# Nanobody variants against a bacterial excinuclease ABC subunit C domain protein

The starting design was a nanobody (VHH) modelled against a bacterial excinuclease ABC, C subunit domain protein, lying across a strand of the target and the helices beside it.

Target sequence: METSESRGPCSLYILYSEEADRYYAGISRDPYRRLAFHNSMERGFTSRYRPWKLLYVKEYPSRIEAQRAEKKVKSWKSRKMTEKVIKGELSV

Starting design: QLQLVESGGGLVQAGGSMRLSCAASGSIIGYALGWHRQAPGKQRELVAAITGGGTLYDDSVKGRFTISRDNTKNTVYLQMNSLKVEDTAVYYCARKPLIPRDRKDYWGQGTQVTVSS

Folding the sequences together gives this model.
């Protein structure tokens, strides 16, 4: 059963920090607004490596589908695989 | 040095349409591409982007604006329909590396879009 928060399109996004040379994956209905949130956060992983750049966005029909893609990307624990996704060489 | 040149801006009445073009002096294949805008007294904001995963639009333009590209002409487009006074801004084209590892973004010099009521 989906809640109203999980209805509608949702996107997988991937951010990059030049200062840390690190990627961060997440999901959001509004990835650009989410980027601004990450860049303003005072705590958590993303606050340590501000500023972040948005490199990749893929929209899915639902939050559930976006979550599956996010989990897949995170499960690899692989910079190389993440970069293949960003380049469009690997679909998720 | 890569150059990006925007064109197609100008004056348009609210409710009208306009198409912006951004001609690159080199290849746009293998890059993320975007349109940003800056209204007077405001920060530059993303309007639309083409990423490796698909397109992204700011909520304020979704359904009204369409980003596209022609790889053979090394050109990026922004089709703007149902224009509002709030869309008035200088519009900038950007080419961004998909893998940024010490590579830089390139920006155009901008084109003015003015929407009159």
């Amino acid at each position: 059963m989906e809640t109203s928060e999980s209805r509608g399109p949702c996107s997988l996004y991937i951010l990059y920090s030049e200062e840390a040379d690190r990627y961060y994956a997440g999901i959001s209905r509004d990835p650009y607004r989410r980027l601004a949130f990450h860049n303003s956060m005072e705590r958590g992983f993303t606050s340590r490596y501000r500023p972040w750049k948005l490199l990749y966005v893929k929209e899915y029909p639902s939050r559930i589908e976006a979550q599956r893609a996010e989990k897949k990307v995170k499960s690899w624990k692989s910079r190389k695989m993440t970069e293949k996704v960003i380049k469009g060489e690997l679909s998720v | 040095q890569l150059q990006l040149v925007e064109s197609g801006g100008g004056l348009v009445q609210a409710g009208g349409s306009m198409r912006l073009s951004c001609a690159a002096s080199g290849s746009i294949i293998g890059y993320a591409l975007g349109w940003h805008r800056q209204a007077p007294g405001k920060q530059r904001e993303l309007v639309a982007a083409i990423t490796g995963g698909g397109t992204l639009y700011d909520d304020s333009v979704k359904g009204r604006f369409t980003i596209s590209r022609d790889n053979t002409k090394n050109t990026v487009y922004l089709q703007m329909n149902s224009l509002k006074v709030e869309d008035t801004a200088v519009y900038y084209c950007a080419r961004k590396p998909l893998i940024p590892r010490d590579r830089k973004d390139y920006w155009g010099q901008g084109t003015q879009v003015t929407v009159s009521s």

Numbering is sequential along each chain rather than by an antibody scheme, and residues belong to the binder unless marked as the target's. In CDR2, Thr51 rested on target Leu55 and Tyr56, both Thr51 and Gly54 hydrogen-bonded to the backbone of target Val57, and Leu56 lay against target Pro31 and Val57. In CDR3, Leu98 and Ile99 met the target helix bearing Glu83, Ile86 and Lys87, Pro100 sat on target Tyr16 and Leu55, and Asp105 formed a salt bridge with target Lys53. Framework Leu46 engaged target Tyr32.

All structures and binding outcomes here are computer predictions from a modelled interface, not measurements. Each candidate was made from the best design so far and compared with it, and edits were kept only where stated.

## Gly53→Ala/Pro97→Ile

Gly53→Ala/Pro97→Ile was predicted to be severely damaging. Gly53 had grazed target Tyr56, Val57 and Lys58, and Pro97 had brushed target Leu55. The candidate could not be placed reliably. A methyl group may have crowded the CDR2 turn, or losing proline may have loosened CDR3.

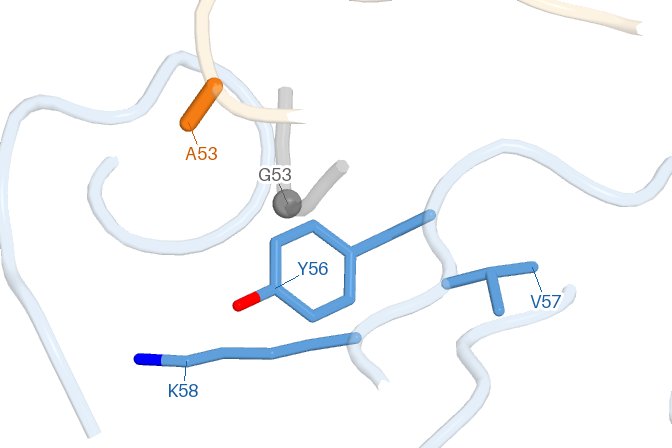
Gly53→Ala laid onto the earlier pose, with the old side chain gray, the new one orange and target Tyr56, Val57 and Lys58 blue. These views use one predicted model apiece and draw its polar contacts as dashes; only those that persist from model to model count as bonds in the text.

## Ala32→Val/Leu98→Trp

Ala32→Val/Leu98→Trp came out ahead in the prediction, and both edits were carried forward. Ala32 in CDR1 had lacked a steady partner, whereas valine reached target Leu55. Trp98 kept leucine's contact with target Lys87 and added target Ile86. Thr51 and Leu56 also reached target Leu54, and Asp58 hydrogen-bonded to target Tyr32. Broader hydrophobic packing probably helped, though neither edit can be credited alone.

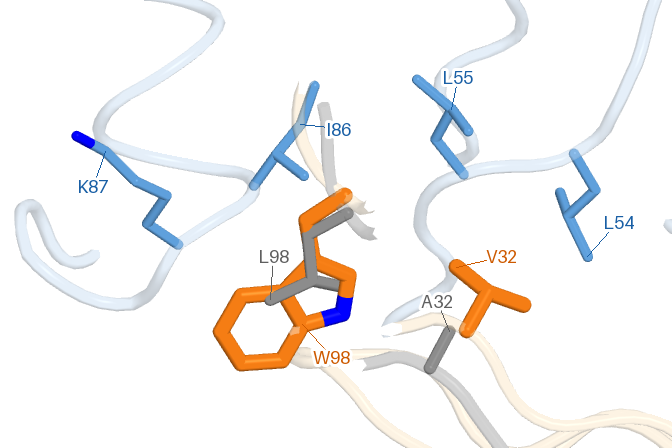
Ala32→Val and Leu98→Trp with target Leu54, Leu55, Ile86 and Lys87.

## Gly53→Tyr/Leu56→Tyr

Gly53→Tyr/Leu56→Tyr gave a far poorer predicted binder, with no dependable placement. Gly53 had skimmed the target strand, while Leu56 had nestled against target Pro31, Tyr32 and Leu54. Either new ring could have been too bulky for this part of CDR2.

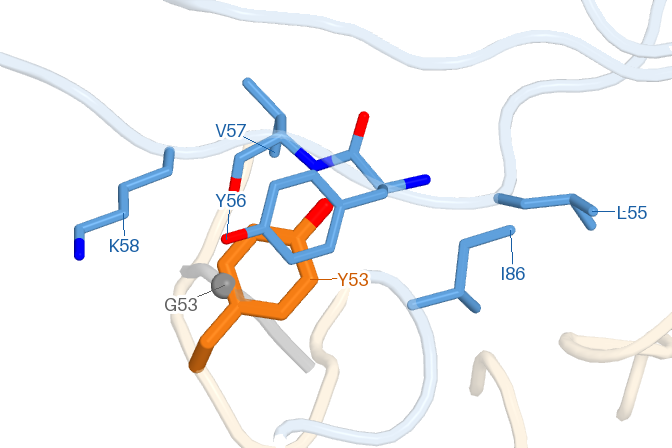
Gly53→Tyr overlaid on the earlier pose, near target Tyr56, Val57 and Ile86.

## Gly52→Asn/Leu56→Ala

Gly52→Asn/Leu56→Ala was predicted to be tolerated, finishing about level, and was not kept. Gly52 had only brushed target Tyr56 and Ile86, but asparagine hydrogen-bonded to the backbone of target Ile86 and Lys87. Ala56 touched target Tyr32 and Val57 but lacked leucine's contacts with target Pro31 and Leu54, and the Asp58 hydrogen bond disappeared. Gains and losses may have cancelled.

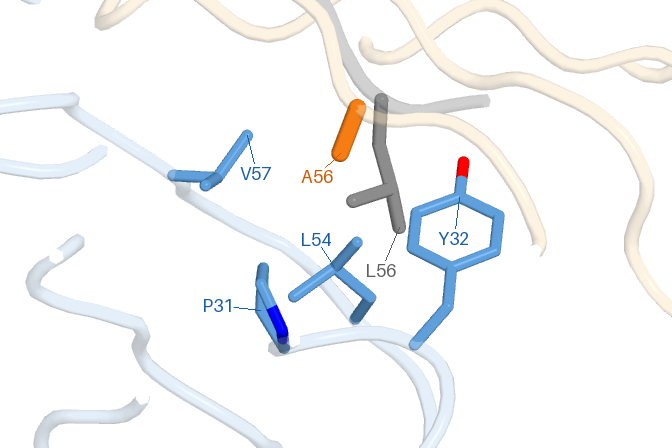
Leu56→Ala with target Pro31, Tyr32, Leu54 and Val57.

## Ile99→Lys

Ile99→Lys came out behind in the prediction. Isoleucine had packed against Glu83 and Lys87 on the target helix, while lysine found no lasting contact, even with the glutamate. The site seems to offer packing against the carbon stems of these charged residues more readily than a salt bridge.

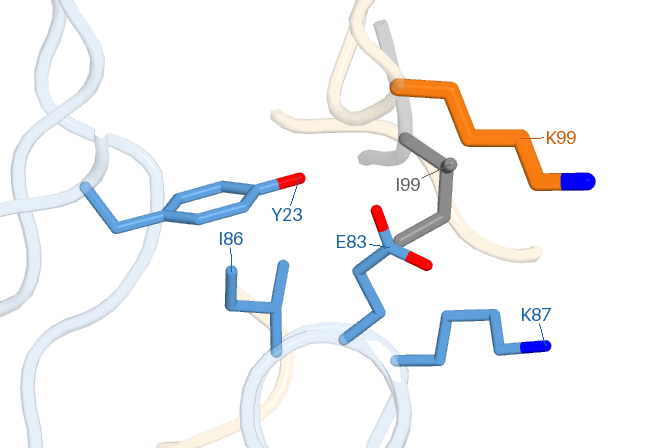
Ile99→Lys with target Tyr23, Glu83, Ile86 and Lys87.

## Gly53→Trp/Pro100→Met

With Gly53→Trp/Pro100→Met, the candidate fell far behind in the prediction. Gly53 had bordered the target strand and Pro100 had rested on target Tyr16, but the new complex was too uncertain to read. Bulk in CDR2 and lost rigidity in CDR3 are both plausible causes.

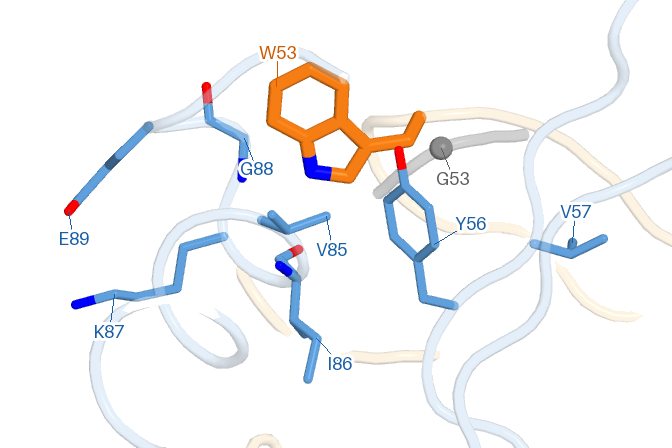
Gly53→Trp laid onto the earlier pose, near target Tyr56, Val57, Ile86 and Lys87.

## Gly53→Val/Tyr57→Phe

Gly53→Val/Tyr57→Phe was predicted to be highly damaging, and no reliable pose emerged. Tyr57 had only grazed target Tyr32 and lost just a hydroxyl. Suspicion therefore falls more on the branched valine, which replaced a glycine beside the target strand, although the pair does not prove this.

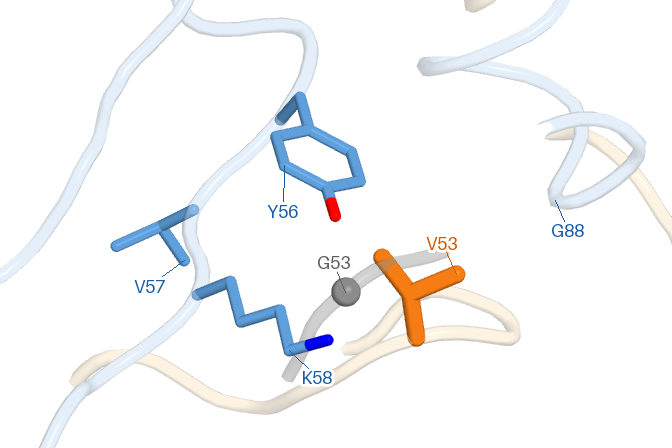
Gly53→Val overlaid on the earlier pose, with target Tyr56, Val57, Lys58 and Gly88.

## Val32→Arg/Pro100→Phe

Val32→Arg/Pro100→Phe made a much poorer predicted binder, whose position on the target was unresolved. Val32 had touched target Leu55, and Pro100 target Tyr16. A long, charged arginine may suit that nonpolar patch badly, and phenylalanine may have reshaped CDR3.

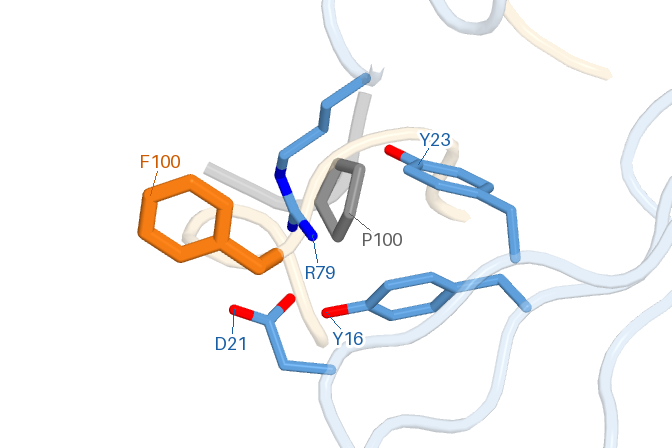
Pro100→Phe with target Tyr16, Asp21, Tyr23 and Arg79.

## Gly53→Phe/Leu56→Thr

The prediction put Gly53→Phe/Leu56→Thr far behind, without a trustworthy pose. Threonine may have given up leucine's packing on target Pro31, Tyr32 and Leu54. Still, every Gly53 replacement fared similarly whatever its partner edit, suggesting that the turn needs glycine's small size or backbone freedom.

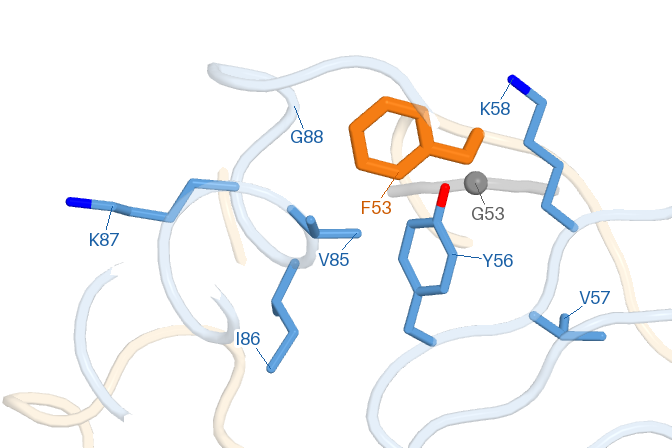
Gly53→Phe laid onto the earlier pose, near target Tyr56, Val57, Lys58 and Ile86.

## Gly52→Asn

Gly52→Asn alone was predicted to be advantageous and was carried forward. Where glycine had made little contact, asparagine hydrogen-bonded to the backbone of target Ile86 and Lys87 and lay against target Lys87 and Gly88. Its amide probably satisfied free carbonyls at the helix end, outweighing lost packing of Thr51 on target Val57 and Ile99 on target Glu83. This implies that Leu56→Ala had offset the benefit earlier.

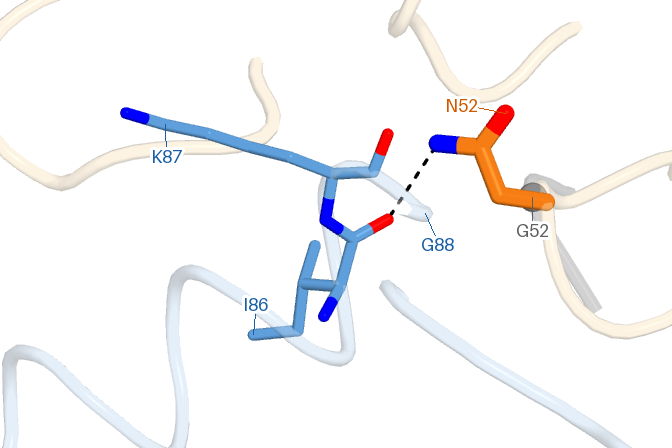
Gly52→Asn with target Ile86, Lys87 and Gly88.

## Gly54→Asp/Asp105→Ser

Gly54→Asp/Asp105→Ser was a far poorer predicted binder and could not be positioned with confidence. Gly54 had paired backbone to backbone with target Val57, an arrangement that aspartate may have distorted. Neutral serine also could not replace the salt bridge between Asp105 and target Lys53. Either change could account for the result.

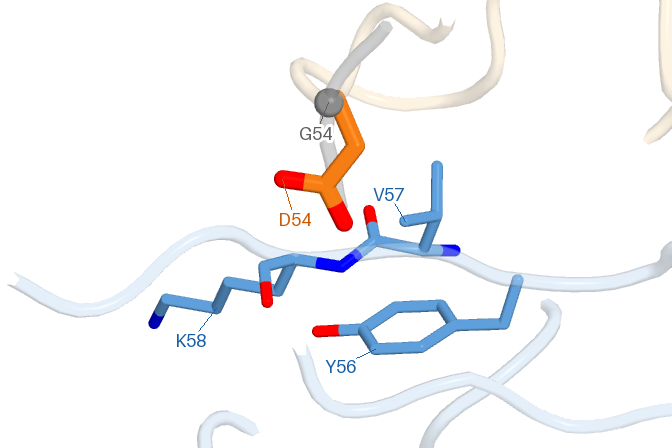
Gly54→Asp overlaid on the earlier pose, with target Tyr56, Val57 and Lys58.

## Thr51→Arg/Pro100→Leu

Thr51→Arg/Pro100→Leu was predicted to be very damaging, leaving the pose uncertain. Thr51 had fitted against target Leu54, Leu55 and Tyr56 while bonding to target Val57, in a space probably too tight for arginine. Leucine may also have disturbed the seating of position 100 on target Tyr16 and Tyr23.

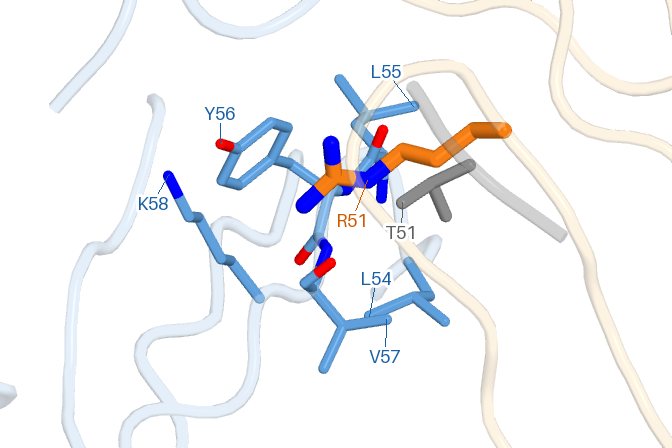
Thr51→Arg laid onto the earlier pose, along target Leu54 to Lys58.

## Asn52→Asp

Asn52→Asp came out far behind in the prediction. Aspartate still lay against target Lys87 and Gly88, but it traded the hydrogen bonds to the backbone of target Ile86 and Lys87 for one to target Gly88. Leu56 also lost target Val57. Since the two side chains are similar in size, the likely cause is chemical: a carboxylate cannot donate hydrogen bonds and is disfavored at a helix's C-terminal end.

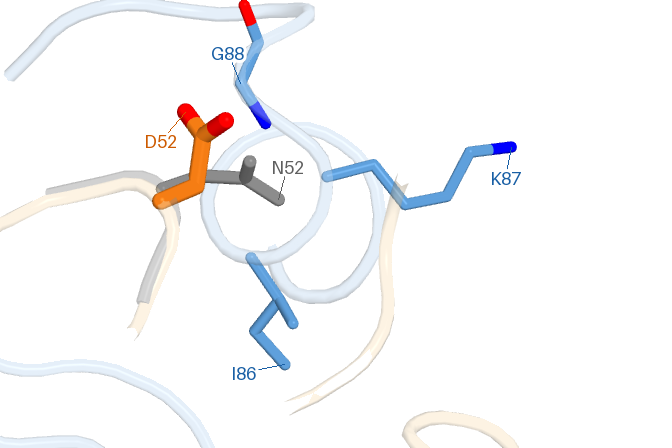
Asn52→Asp with target Ile86, Lys87 and Gly88.

## Thr55→Tyr/Trp98→Leu

Thr55→Tyr/Trp98→Leu gave a far better predicted binder, and both edits were kept, restoring the starting leucine. Trp98 had by then touched only target Lys87, whereas leucine also reached target Ile86. Ile99 regained target Glu83, Pro100 regained target Leu55 while leaving target Tyr23, and Arg101 formed a salt bridge with target Asp21. The smaller residue may have let CDR3 settle. Position 55 merely brushed target Val57 before and after, so the contacts do not explain any contribution from tyrosine.

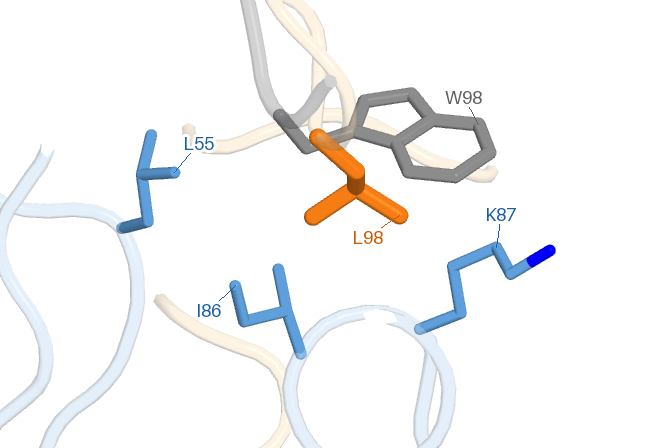
Trp98→Leu with target Leu55, Ile86 and Lys87.

## Leu56→Val/Ile99→Lys

Leu56→Val/Ile99→Lys was predicted to be strongly damaging. The shorter valine no longer reached target Pro31. Lysine gave up isoleucine's packing and put a positive charge near target Lys87, while Leu98 lost target Ile86. A new contact between Lys96 and target Leu55 apparently did not compensate.

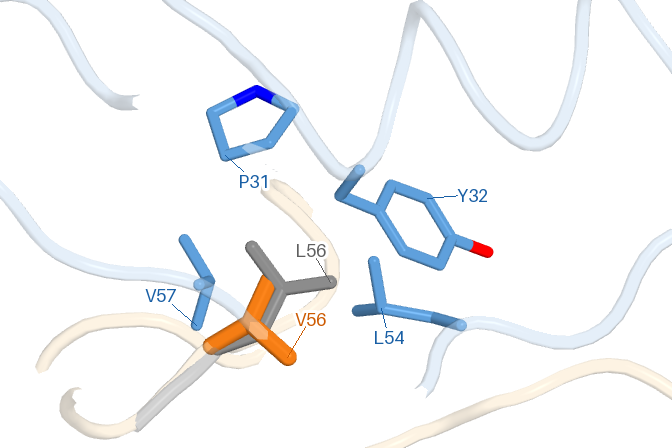
Leu56→Val with target Pro31, Tyr32, Leu54 and Val57.

## Ile99→Arg

Ile99→Arg yielded a poorer predicted binder. Isoleucine's packing on target Glu83 and Lys87 vanished, arginine found no steady partner, and Leu98 lost target Ile86. As with lysine, a flexible cation seemed a weak substitute for a compact hydrophobic group.

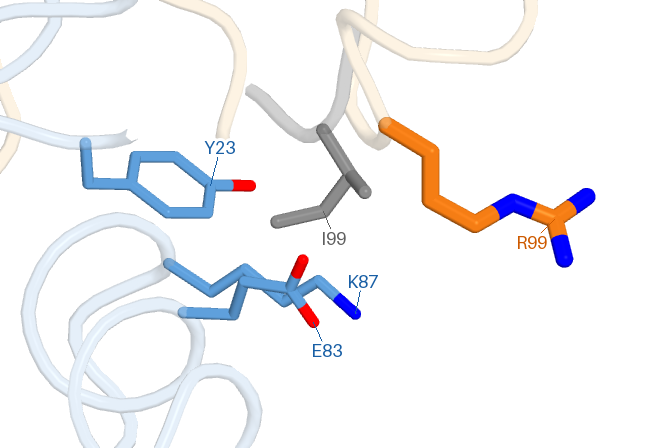
Ile99→Arg with target Tyr23, Glu83 and Lys87.

## Leu98→Ile/Ile99→Tyr

In the prediction, Leu98→Ile/Ile99→Tyr came out behind. Both positions still touched target Lys87, but position 98 lost target Ile86 and position 99 lost target Glu83. Framework Asp59 gained a salt bridge with target Arg33, evidently too little to make up the difference. Shape may matter here as well as hydrophobicity.

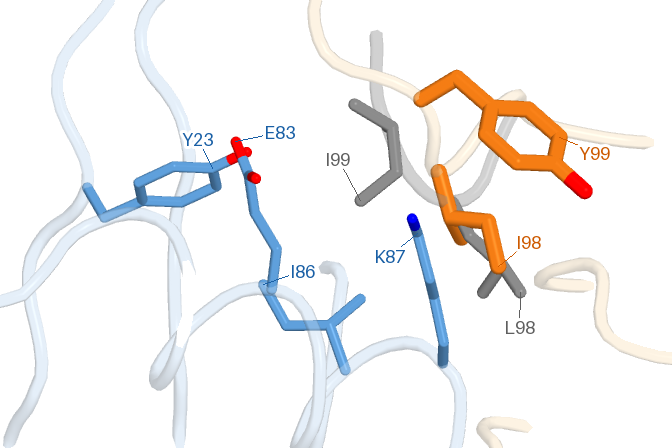
Leu98→Ile and Ile99→Tyr with target Tyr23, Glu83, Ile86 and Lys87.

## Thr51→Ser/Arg101→Gln

Thr51→Ser/Arg101→Gln produced a much poorer predicted binder, with no convincing placement on the target. Thr51 had rested against target Leu54, Leu55 and Tyr56 and hydrogen-bonded to the backbone of target Val57. Serine kept the hydroxyl but lacked the methyl group that probably supplied much of that packing. Arg101 had formed a salt bridge with target Asp21 while lying near the like charge of target Arg79, so neutral glutamine would have removed both the attraction and the repulsion. Either edit, or both, may have been responsible.

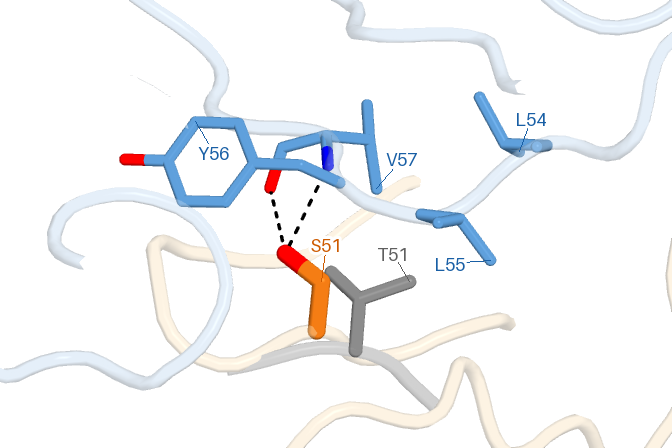
Thr51→Ser with target Leu54, Leu55, Tyr56 and Val57.

## Ala32→Val/Gly52→Asn/Thr55→Tyr

The best design overall came from the Thr55→Tyr/Trp98→Leu candidate and differed from the start by Ala32→Val/Gly52→Asn/Thr55→Tyr. It was a far better predicted binder than the start, with a confidently modelled interface.

Final design: QLQLVESGGGLVQAGGSMRLSCAASGSIIGYVLGWHRQAPGKQRELVAAITNGGYLYDDSVKGRFTISRDNTKNTVYLQMNSLKVEDTAVYYCARKPLIPRDRKDYWGQGTQVTVSS

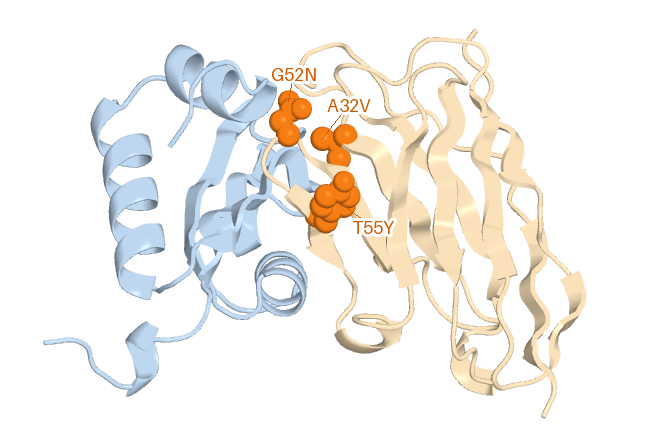
The final complex, with the target pale blue, the binder pale orange and side chains that differ from the start as orange spheres.

## What the predictions favor

Along the target strand, the predictions favor a close-fitting CDR2, with a small hydrogen-bonding Thr51, glycines at 53 and 54, and a leucine at 56 long enough to reach target Pro31 and Leu54. At position 52 they favor a neutral amide that can bond to the end of the target helix, a preference supported by single edits.

In CDR3 they favor aliphatic Leu98 and Ile99 against that helix and Pro100 on target Tyr16, with Arg101 and Asp105 opposite target Asp21 and Lys53. Val32, which covers target Leu55, and Tyr55 belong to the favored combination. Of these residues, only Ile99 was tested alone.

The predictions argue against an acid at 52 and a positive charge at 99. On the less direct evidence of paired edits, they also disfavor replacing Gly53, Gly54, Thr51 or Pro100, shortening Leu56, and removing either CDR3 salt bridge.